Interviewer: A leucine on this target, a DUF4154 domain-containing protein from Acinetobacter, meets our minibinder with both backbone and side chain.

The target is: MLSQLATAGYTHNPYSLTLAILSYTKWNSQKPLFCVLEDRDVALVFQQEIQHKKYSFNVKSISERDLNNNSCDIIFFSQNISFAQQNNIIKNSFRPFMLSFTMNSTECEGLIIFCLYKRKDQYTFNLNLDSLSRSKLHIDPRVLLLAKNMEGI

The starting binder is: MSEEVLKLVEEAVEELVSKSKVDPRVINKFFARLAKKGLGEEEIREVANEFKLRVRRKGEELGKSEETTEFLAGLLDVLEEELQ

Here is the predicted structure of the unmutated complex.
């Protein structure tokens, strides 16, 4: 029987899955800045999940223009920005130790590190290893077990 | 280690190292197939060591970054815990 810690509930909610992935990352900040690109509704969902599960992230919705005025530790792209534009934004705003997510691509062939997608009514992801390597972030490989056993809840 | 187990390792290493992205389903399938072999602690350790060696060798052969290669090689710490 698989561990509840490895498979619990994350696959029905892409925002819960994102926050679980973040917990496998080694953060230098006690309260990393979580920037949601131009989507206040998604930022509110993350804020509620973070408070409910007592994660230590500071979340806000931010415009592309304001990226240069903020030191985002995490960038999340919802479905309102095309994958091509998301990659351009990362290319133009790249900093080491910045983790990136998108909901819009199974391909994950660009500059974004985690690409969430839905398969058979459950969320999973692809991890872009070249993008991760460029970020210099340290992520526990156990993150790859999060999408295991989608029936465990 | 058996020829069947070595083949599973070869297939997993080839698929994981040759691509720039990782689909967790590849990892989960590999672990599940290994778990069905009923391996003992010593055999699991042999598999883990063989996987790490092959990942590093294949990564060097294909010119993968050290960061990518070591991330993939580190999956075997997870393998030992998962199969015990």
């Amino acid at each position: 029987m698989l561990s509840q810690l490895a498979t619990a509930g994350y696959t029905h909610n892409p925002y819960s899955l994102t926050l679980a992935i973040l917990s496998y990352t080694k953060w230098n900040s006690q309260k990393p800045l979580f920037c949601v690109l131009e989507d206040r509704d998604v930022a509110l969902v993350f804020q509620q999940e973070i408070q409910h599960k007592k994660y230590s992230f500071n979340v806000k919705s931010i415009s592309e223009r304001d990226l240069n005025n903020n030191s985002c530790d995490i960038i999340f792209f919802s479905q309102n920005i095309s994958f091509a534009q998301q990659n351009n934004i990362i290319k133009n705003s790249f900093r080491p130790f910045m983790l990136s997510f998108t909901m819009n691509s199974t391909e994950c062939e660009g500059l974004i590190i985690f690409c969430l997608y839905k398969r058979k009514d459950q969320y999973t992801f692809n991890l872009n290893l070249d993008s991760l390597s460029r970020s210099k972030l340290h992520i526990d490989p156990r993150v790859l077990l999060l999408a295991k056993n989608m029936e465990g809840i | 280690m058996s020829e069947e187990v070595l083949k599973l390792v070869e297939e997993a290493v080839e698929e994981l190292v040759s691509k720039s992205k990782v689909d967790p389903r590849v990892i989960n399938k590999f672990f599940a197939r290994l778990a069905k072999k009923g391996l003992g602690e010593e055999e699991i350790r042999e598999v883990a060591n063989e996987f790490k060696l092959r990942v590093r060798r294949k990564g060097e052969e294909l010119g993968k970054s050290e960061e990518t290669t070591e991330f993939l090689a580190g999956l075997l710490d997870v393998l030992e815990e998962e199969l015990q």

How is that leucine held?

Designer: Leu129 hydrogen-bonds to the binder's Ser20, backbone to backbone, and lies in a hydrophobic patch bordered by charges. Residues numbered above 100 are the target's, and all substitutions are the binder's. Every structure and outcome here is a computed prediction, with no measurement behind it.

Interviewer: Our template, the best design so far, begins as that binder. What about asparagine in place of Asp77, with isoleucine in place of Glu81?

Designer: In helix 4, Asp77 has no stable target contact, while Glu81 forms a salt bridge with Arg142. The pair is predicted to be neutral, so the template stays. Neither replacement engages the target, suggesting that bridge is dispensable.

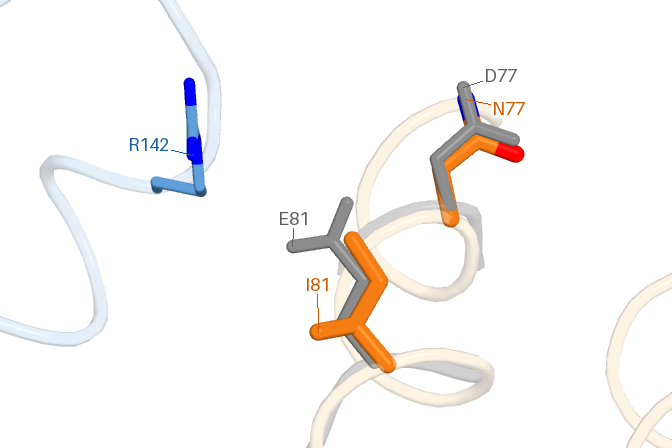
Asparagine in place of Asp77 and isoleucine in place of Glu81, near Arg142, with old side chains gray, new ones orange and target residues blue. Dashes in these pictures mark polar contacts in a single prediction; the text counts only contacts that most of the models share.

Interviewer: And valine in place of Ile27?

Designer: Ile27, in helix 2, rests against Leu144. This variant comes out ahead in the prediction and becomes the template. Valine keeps that contact with one carbon fewer, so it may simply fit more comfortably.

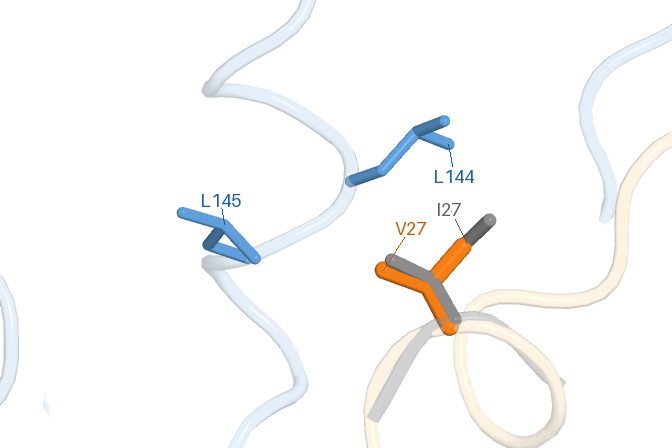
Valine in place of Ile27, beside Leu144 and Leu145.

Interviewer: Arginine in place of Lys29, with glutamine in place of Glu81?

Designer: Neither original, in helices 2 and 4, holds the target steadily in this template. The ranking is essentially unchanged, and we keep neither. Arg29 finds no partner, Gln81 grazes Arg142, and the binder's Phe71 picks up Ile139. Again, position 81 seems tolerant.

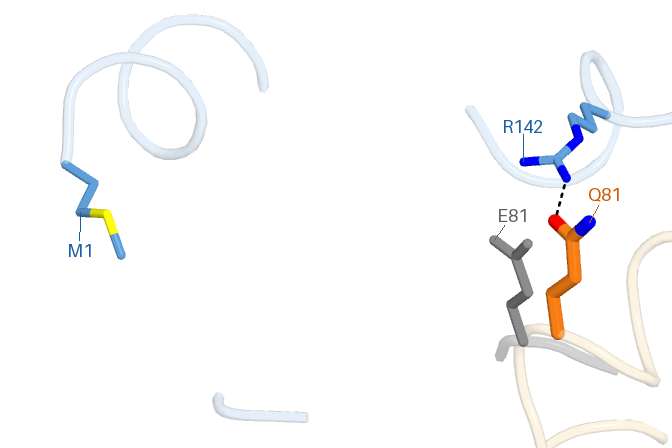
Glutamine in place of Glu81, near Arg142.

Interviewer: What about proline in place of Lys21 and tryptophan in place of Phe71?

Designer: Lys21, in the loop before helix 2, pairs with Glu107 and Glu109. Phe71, in helix 4, nestles among Leu127, Leu129, Leu132, Pro141 and Leu144. The variant ranks level, leaving the template alone. Tryptophan keeps those contacts and hydrogen-bonds to Ile139's backbone. Proline meets Cys108 and Asn126, but the salt bridges and Ser20's backbone bond disappear. Gains and losses may cancel.

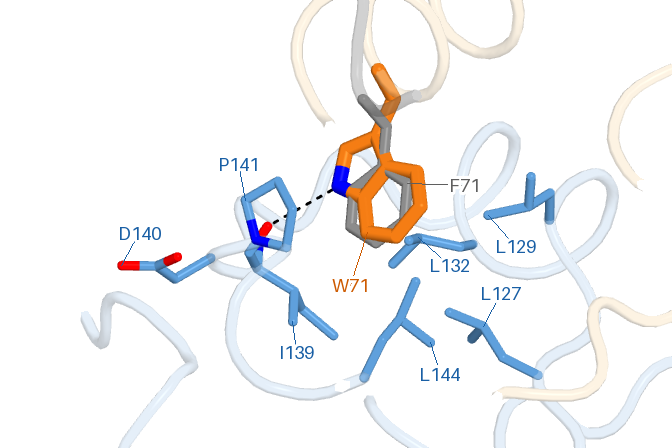
Tryptophan in place of Phe71, among Leu127, Leu129, Leu132, Ile139, Pro141 and Leu144.

Interviewer: Serine in place of Ala32, plus alanine in place of Leu79?

Designer: These sit in helices 2 and 4, without lasting target contacts. Together they are predicted to be beneficial, and both enter the template. Ser32 brushes Ile153, Ala79 stays clear, and Phe71 reaches Ile139. That contact also arose in a neutral variant, so the gain is largely unexplained.

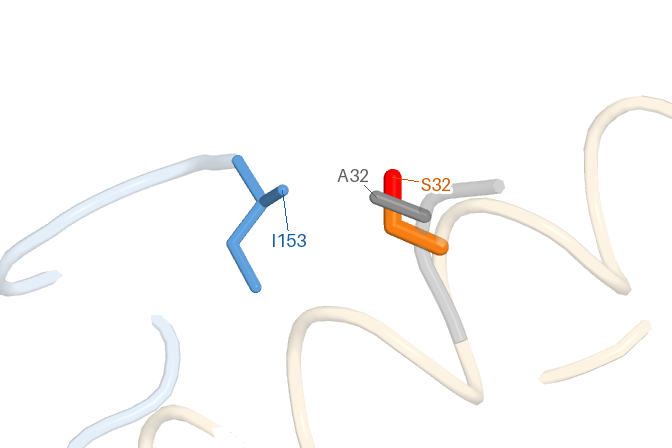
Serine in place of Ala32, near Ile153.

Interviewer: Histidine in place of Lys36, and lysine in place of Phe71?

Designer: Lys36, in helix 2, has no regular target partner, whereas Phe71 covers the hydrophobic patch. Predicted affinity is far lower, so both are dropped. His36 makes no contact. Lys71 retains Leu129 and Leu132 and meets Ser133, but loses the rest of the patch. Although the binder's Thr68 gains a hydrogen bond to Asp130, its Ser65 and Glu67 lose theirs to Ser133. A charge among leucines is the likelier cause, though it isn't isolated.

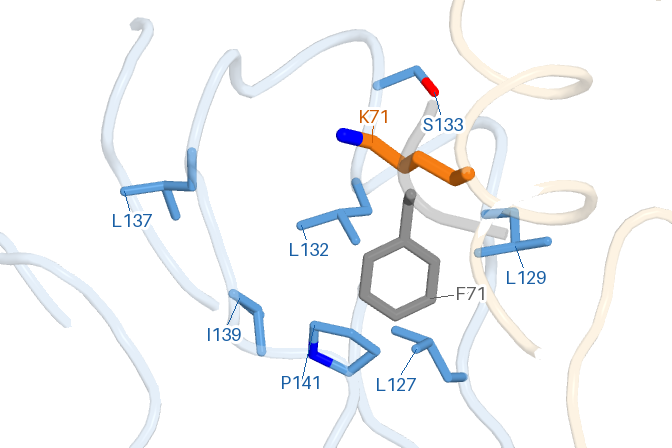
Lysine in place of Phe71, with Leu127, Leu129, Leu132, Ser133 and Pro141.

Interviewer: What does glutamate in place of Arg25 do?

Designer: Arg25, in helix 2, lies against Arg119, positive beside positive. The reversal is predicted to be neutral and isn't kept. Both Glu25 and the binder's Asp23 now form salt bridges with Arg119. Water may compete for such pairs, leaving little net benefit.

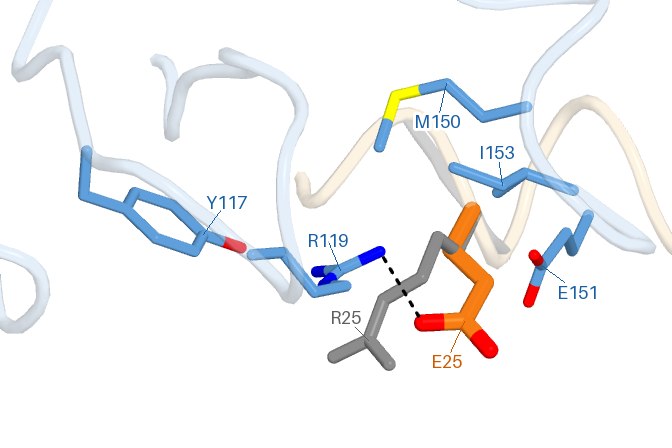
Glutamate in place of Arg25, near Tyr117 and Arg119.

Interviewer: Valine in place of Leu16?

Designer: Leu16, in helix 1, only skims Leu129. The variant ranks lower and is set aside. Valine skims it too, so the contacts offer no explanation. Perhaps the shorter, beta-branched side chain supports the binder's helix less well.

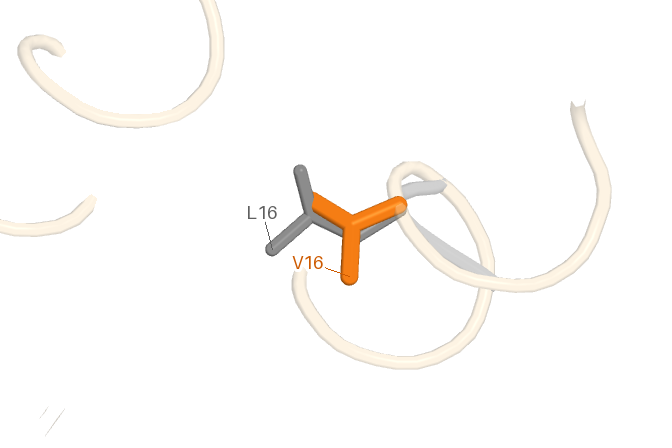
Valine in place of Leu16, with no target residue close enough to draw.

Interviewer: Isoleucine in place of Pro24, together with methionine in place of Thr68?

Designer: Pro24, early in helix 2, sits against Phe125 and Leu144. Thr68, in helix 4, touches Leu129 and hydrogen-bonds to its backbone. This comes out far behind in the prediction, so the template stands. Isoleucine adds Ala147, while methionine keeps the packing without the hydrogen bond. Losing proline's rigidity or adding bulk could be responsible, but the substitutions can't be separated.

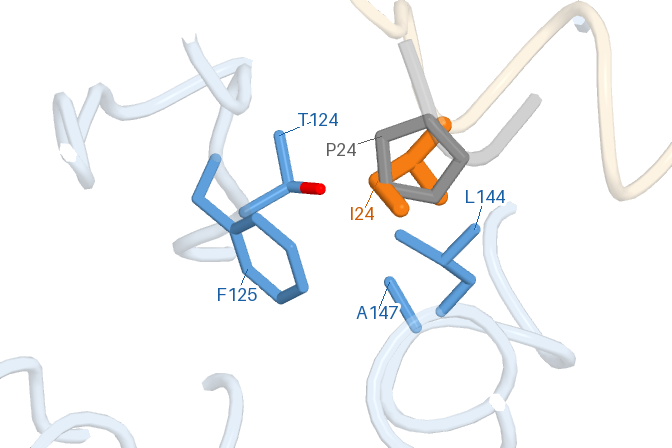
Isoleucine in place of Pro24, beside Phe125, Leu144 and Ala147.

Interviewer: Arginine in place of Val22?

Designer: Val22, in the loop, makes a backbone hydrogen bond with Leu127 and tucks against Leu127, Leu129 and Leu144. The substitution is predicted to be strongly deleterious and is discarded. Arginine keeps the bond but loses the packing against Leu127. A long, charged side chain probably suits this leucine-lined spot poorly.

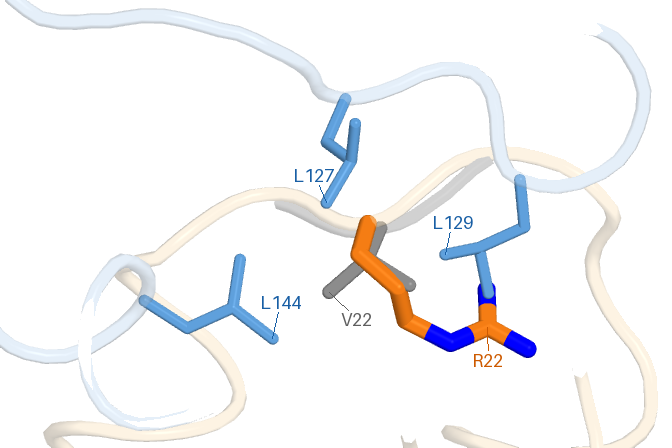
Arginine in place of Val22, among Leu127, Leu129 and Leu144.

Interviewer: Leucine in place of Asp23, with tyrosine in place of Glu82?

Designer: Asp23, in the loop, lightly contacts Tyr117, Phe125 and Asn126. Glu82, in helix 4, touches Leu145 and forms a salt bridge with Lys148. The variant ranks much lower, and neither is retained. Leu23 leans on Asn126, Tyr82 trades the bridge for a backbone hydrogen bond, and Pro24 leaves Leu144. The missing bridge may matter, or aspartate may have been stabilizing the start of helix 2.

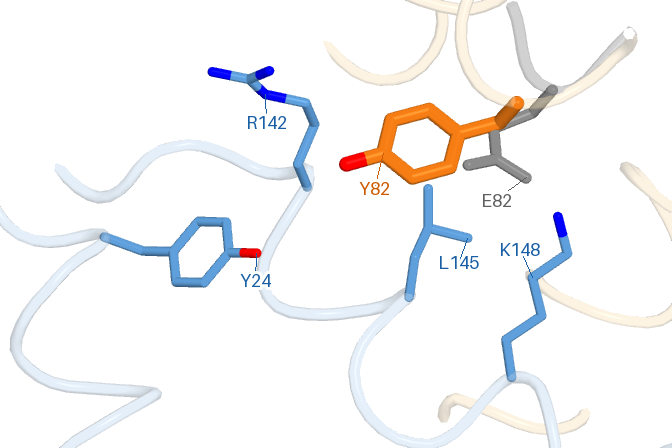
Tyrosine in place of Glu82, near Arg142, Leu145 and Lys148.

Interviewer: Suppose arginine in place of Val22 comes with arginine in place of Lys29?

Designer: Val22 sits among its leucines, and Lys29 touches Ile153 in this template. Predicted affinity is again much lower, so we keep neither. Arg22 loses Leu144 and the bond to Leu127, Arg29 loses Ile153, and Ser20 and Thr68 lose their bonds to Leu129. Arg22 alone was already costly, making it the likely cause.

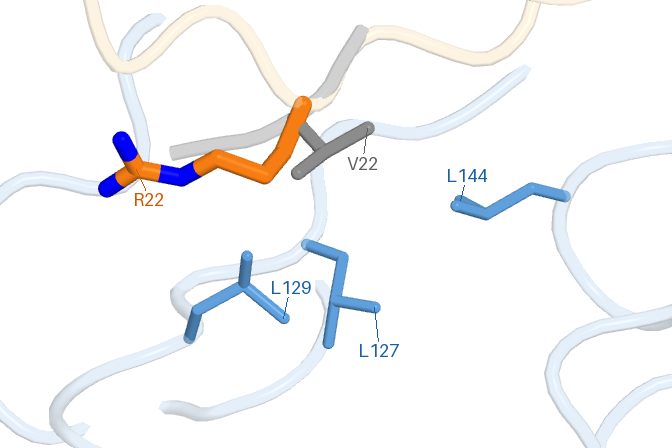
Arginine in place of Val22 in the paired variant, with Leu127, Leu129 and Leu144.

Interviewer: Tryptophan in place of Val22, and phenylalanine in place of Thr68?

Designer: Both originals contact Leu129. The pair falls far behind in the prediction and is dropped. The complex is too uncertain to describe new contacts, so crowding by the rings is only a guess.

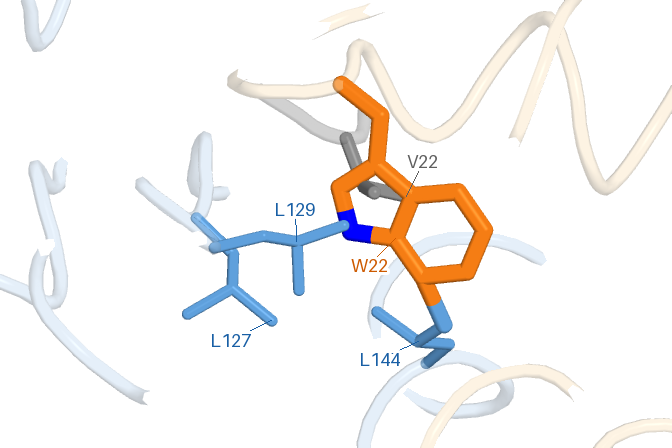
Tryptophan in place of Val22, in an uncertain placement near Leu127, Leu129 and Leu144.

Interviewer: Lysine in place of Glu41, plus glycine in place of Leu76?

Designer: Neither original, in helices 3 and 4, consistently touches the target. The variant ranks higher, and both join the template. The replacements make no contact either, but the binder's Val78 gains packing against Leu145. Helix 4 may settle differently, though neither substitution can be credited alone.

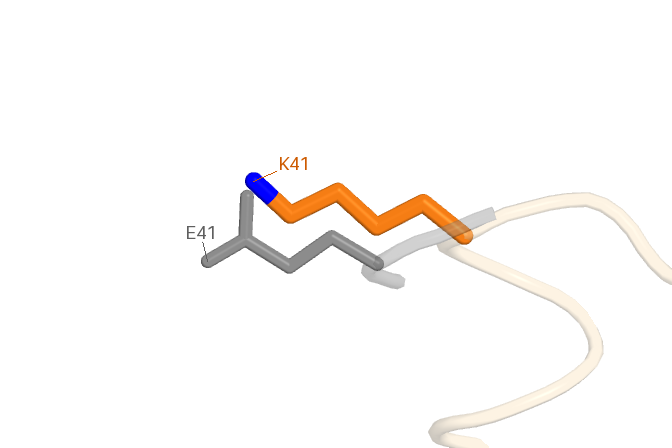
Lysine in place of Glu41, with no target residue close enough to draw.

Interviewer: Isoleucine in place of Thr68, and valine in place of Thr69?

Designer: Thr68 touches and hydrogen-bonds to Leu129, while its neighbor has no steady target partner. The prediction is neutral, and the template stays. Val69 remains uninvolved. Ile68 gives up the bond but contacts Leu129 and Ser133, so that bond appears replaceable.

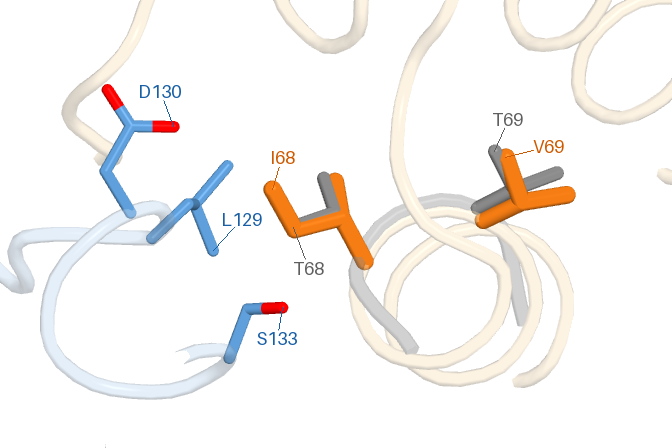
Isoleucine in place of Thr68 and valine in place of Thr69, near Leu129, Asp130 and Ser133.

Interviewer: Lysine in place of Val22, with leucine in place of Phe71?

Designer: Both originals press into the hydrophobic patch. Predicted affinity is sharply lower, and both substitutions are left out. Lys22 keeps its backbone bond but packs only against Leu129, Leu71 merely grazes the patch, and Glu82 loses its bridge to Lys148. Thinner hydrophobic packing at either position could explain it.

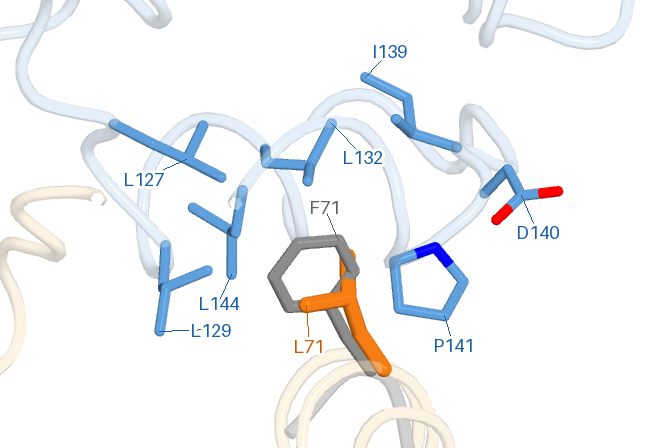
Leucine in place of Phe71, with Leu127, Leu129, Leu132, Ile139, Pro141 and Leu144.

Interviewer: And tryptophan in place of Val22 by itself?

Designer: Valine supplies the Leu127 backbone bond and the leucine packing. This variant ranks far lower and isn't adopted. Tryptophan preserves those contacts, but the binder's Pro24 and Val27 lose Leu144, and Thr68 loses its bond to Leu129. The ring seems to displace its neighbors, so size probably matters here even without charge.

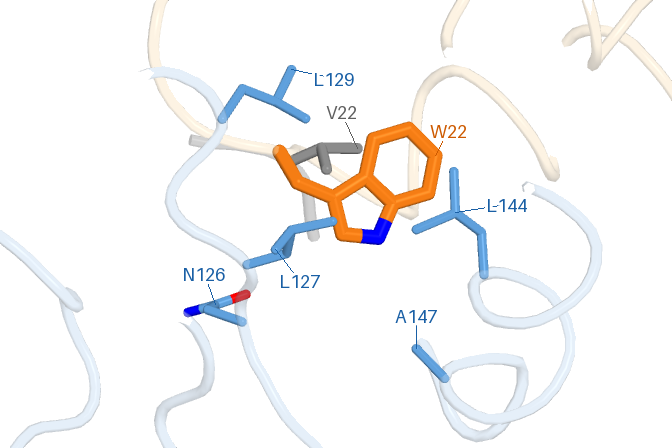
Tryptophan in place of Val22, among Leu127, Leu129 and Leu144.

Interviewer: Methionine in place of Glu67?

Designer: Glu67, in helix 4, touches Ser133 and forms a salt bridge with Lys136. The substitution is predicted to be neutral, so the template holds. Methionine lies against Lys136 and His138, perhaps making up for the bridge with packing.

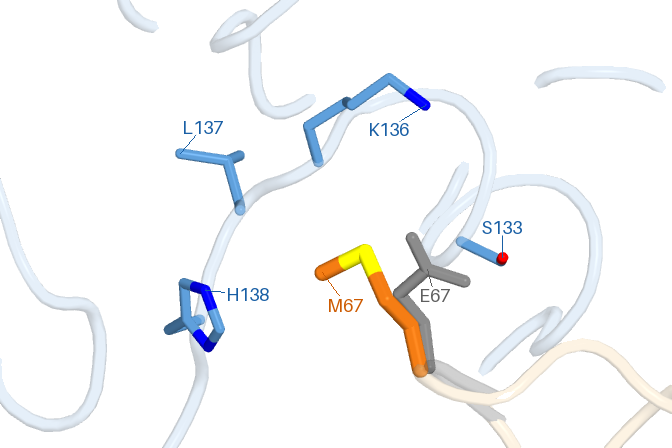
Methionine in place of Glu67, near Ser133, Lys136 and His138.

Interviewer: Which design is best overall?

Designer: The template carrying Val27, Ser32, Lys41, Gly76 and Ala79. It comes out far ahead of the start in the prediction, with a confidently modelled interface.

Its sequence is: MSEEVLKLVEEAVEELVSKSKVDPRVVNKFFSRLAKKGLGKEEIREVANEFKLRVRRKGEELGKSEETTEFLAGLGDVAEEELQ

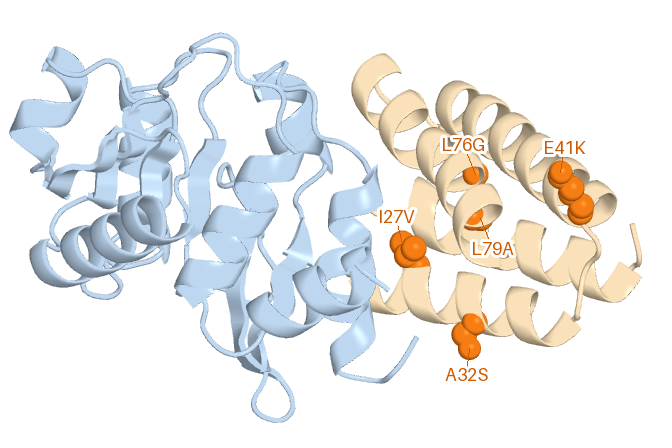
The final complex, target pale blue and binder pale orange, with side chains that differ from the start as orange spheres.

Interviewer: So what does this target want from a binder?

Designer: The predictions favor a loop whose backbone bonds to Leu127 and Leu129, with compact, hydrophobic Val22 tucked between the leucines. They favor an aromatic at 71, phenylalanine or possibly tryptophan, and valine at 27 against Leu144. Keeping Leu16 is favored too, as is keeping Asp23, Pro24 and Glu82, though those three were only changed in pairs. Positions 25, 67 and 81 tolerate other side chains, and their salt bridges bring no clear predicted advantage. What the predictions most disfavor is bulk or charge at 22 and, less certainly, losing the ring at 71.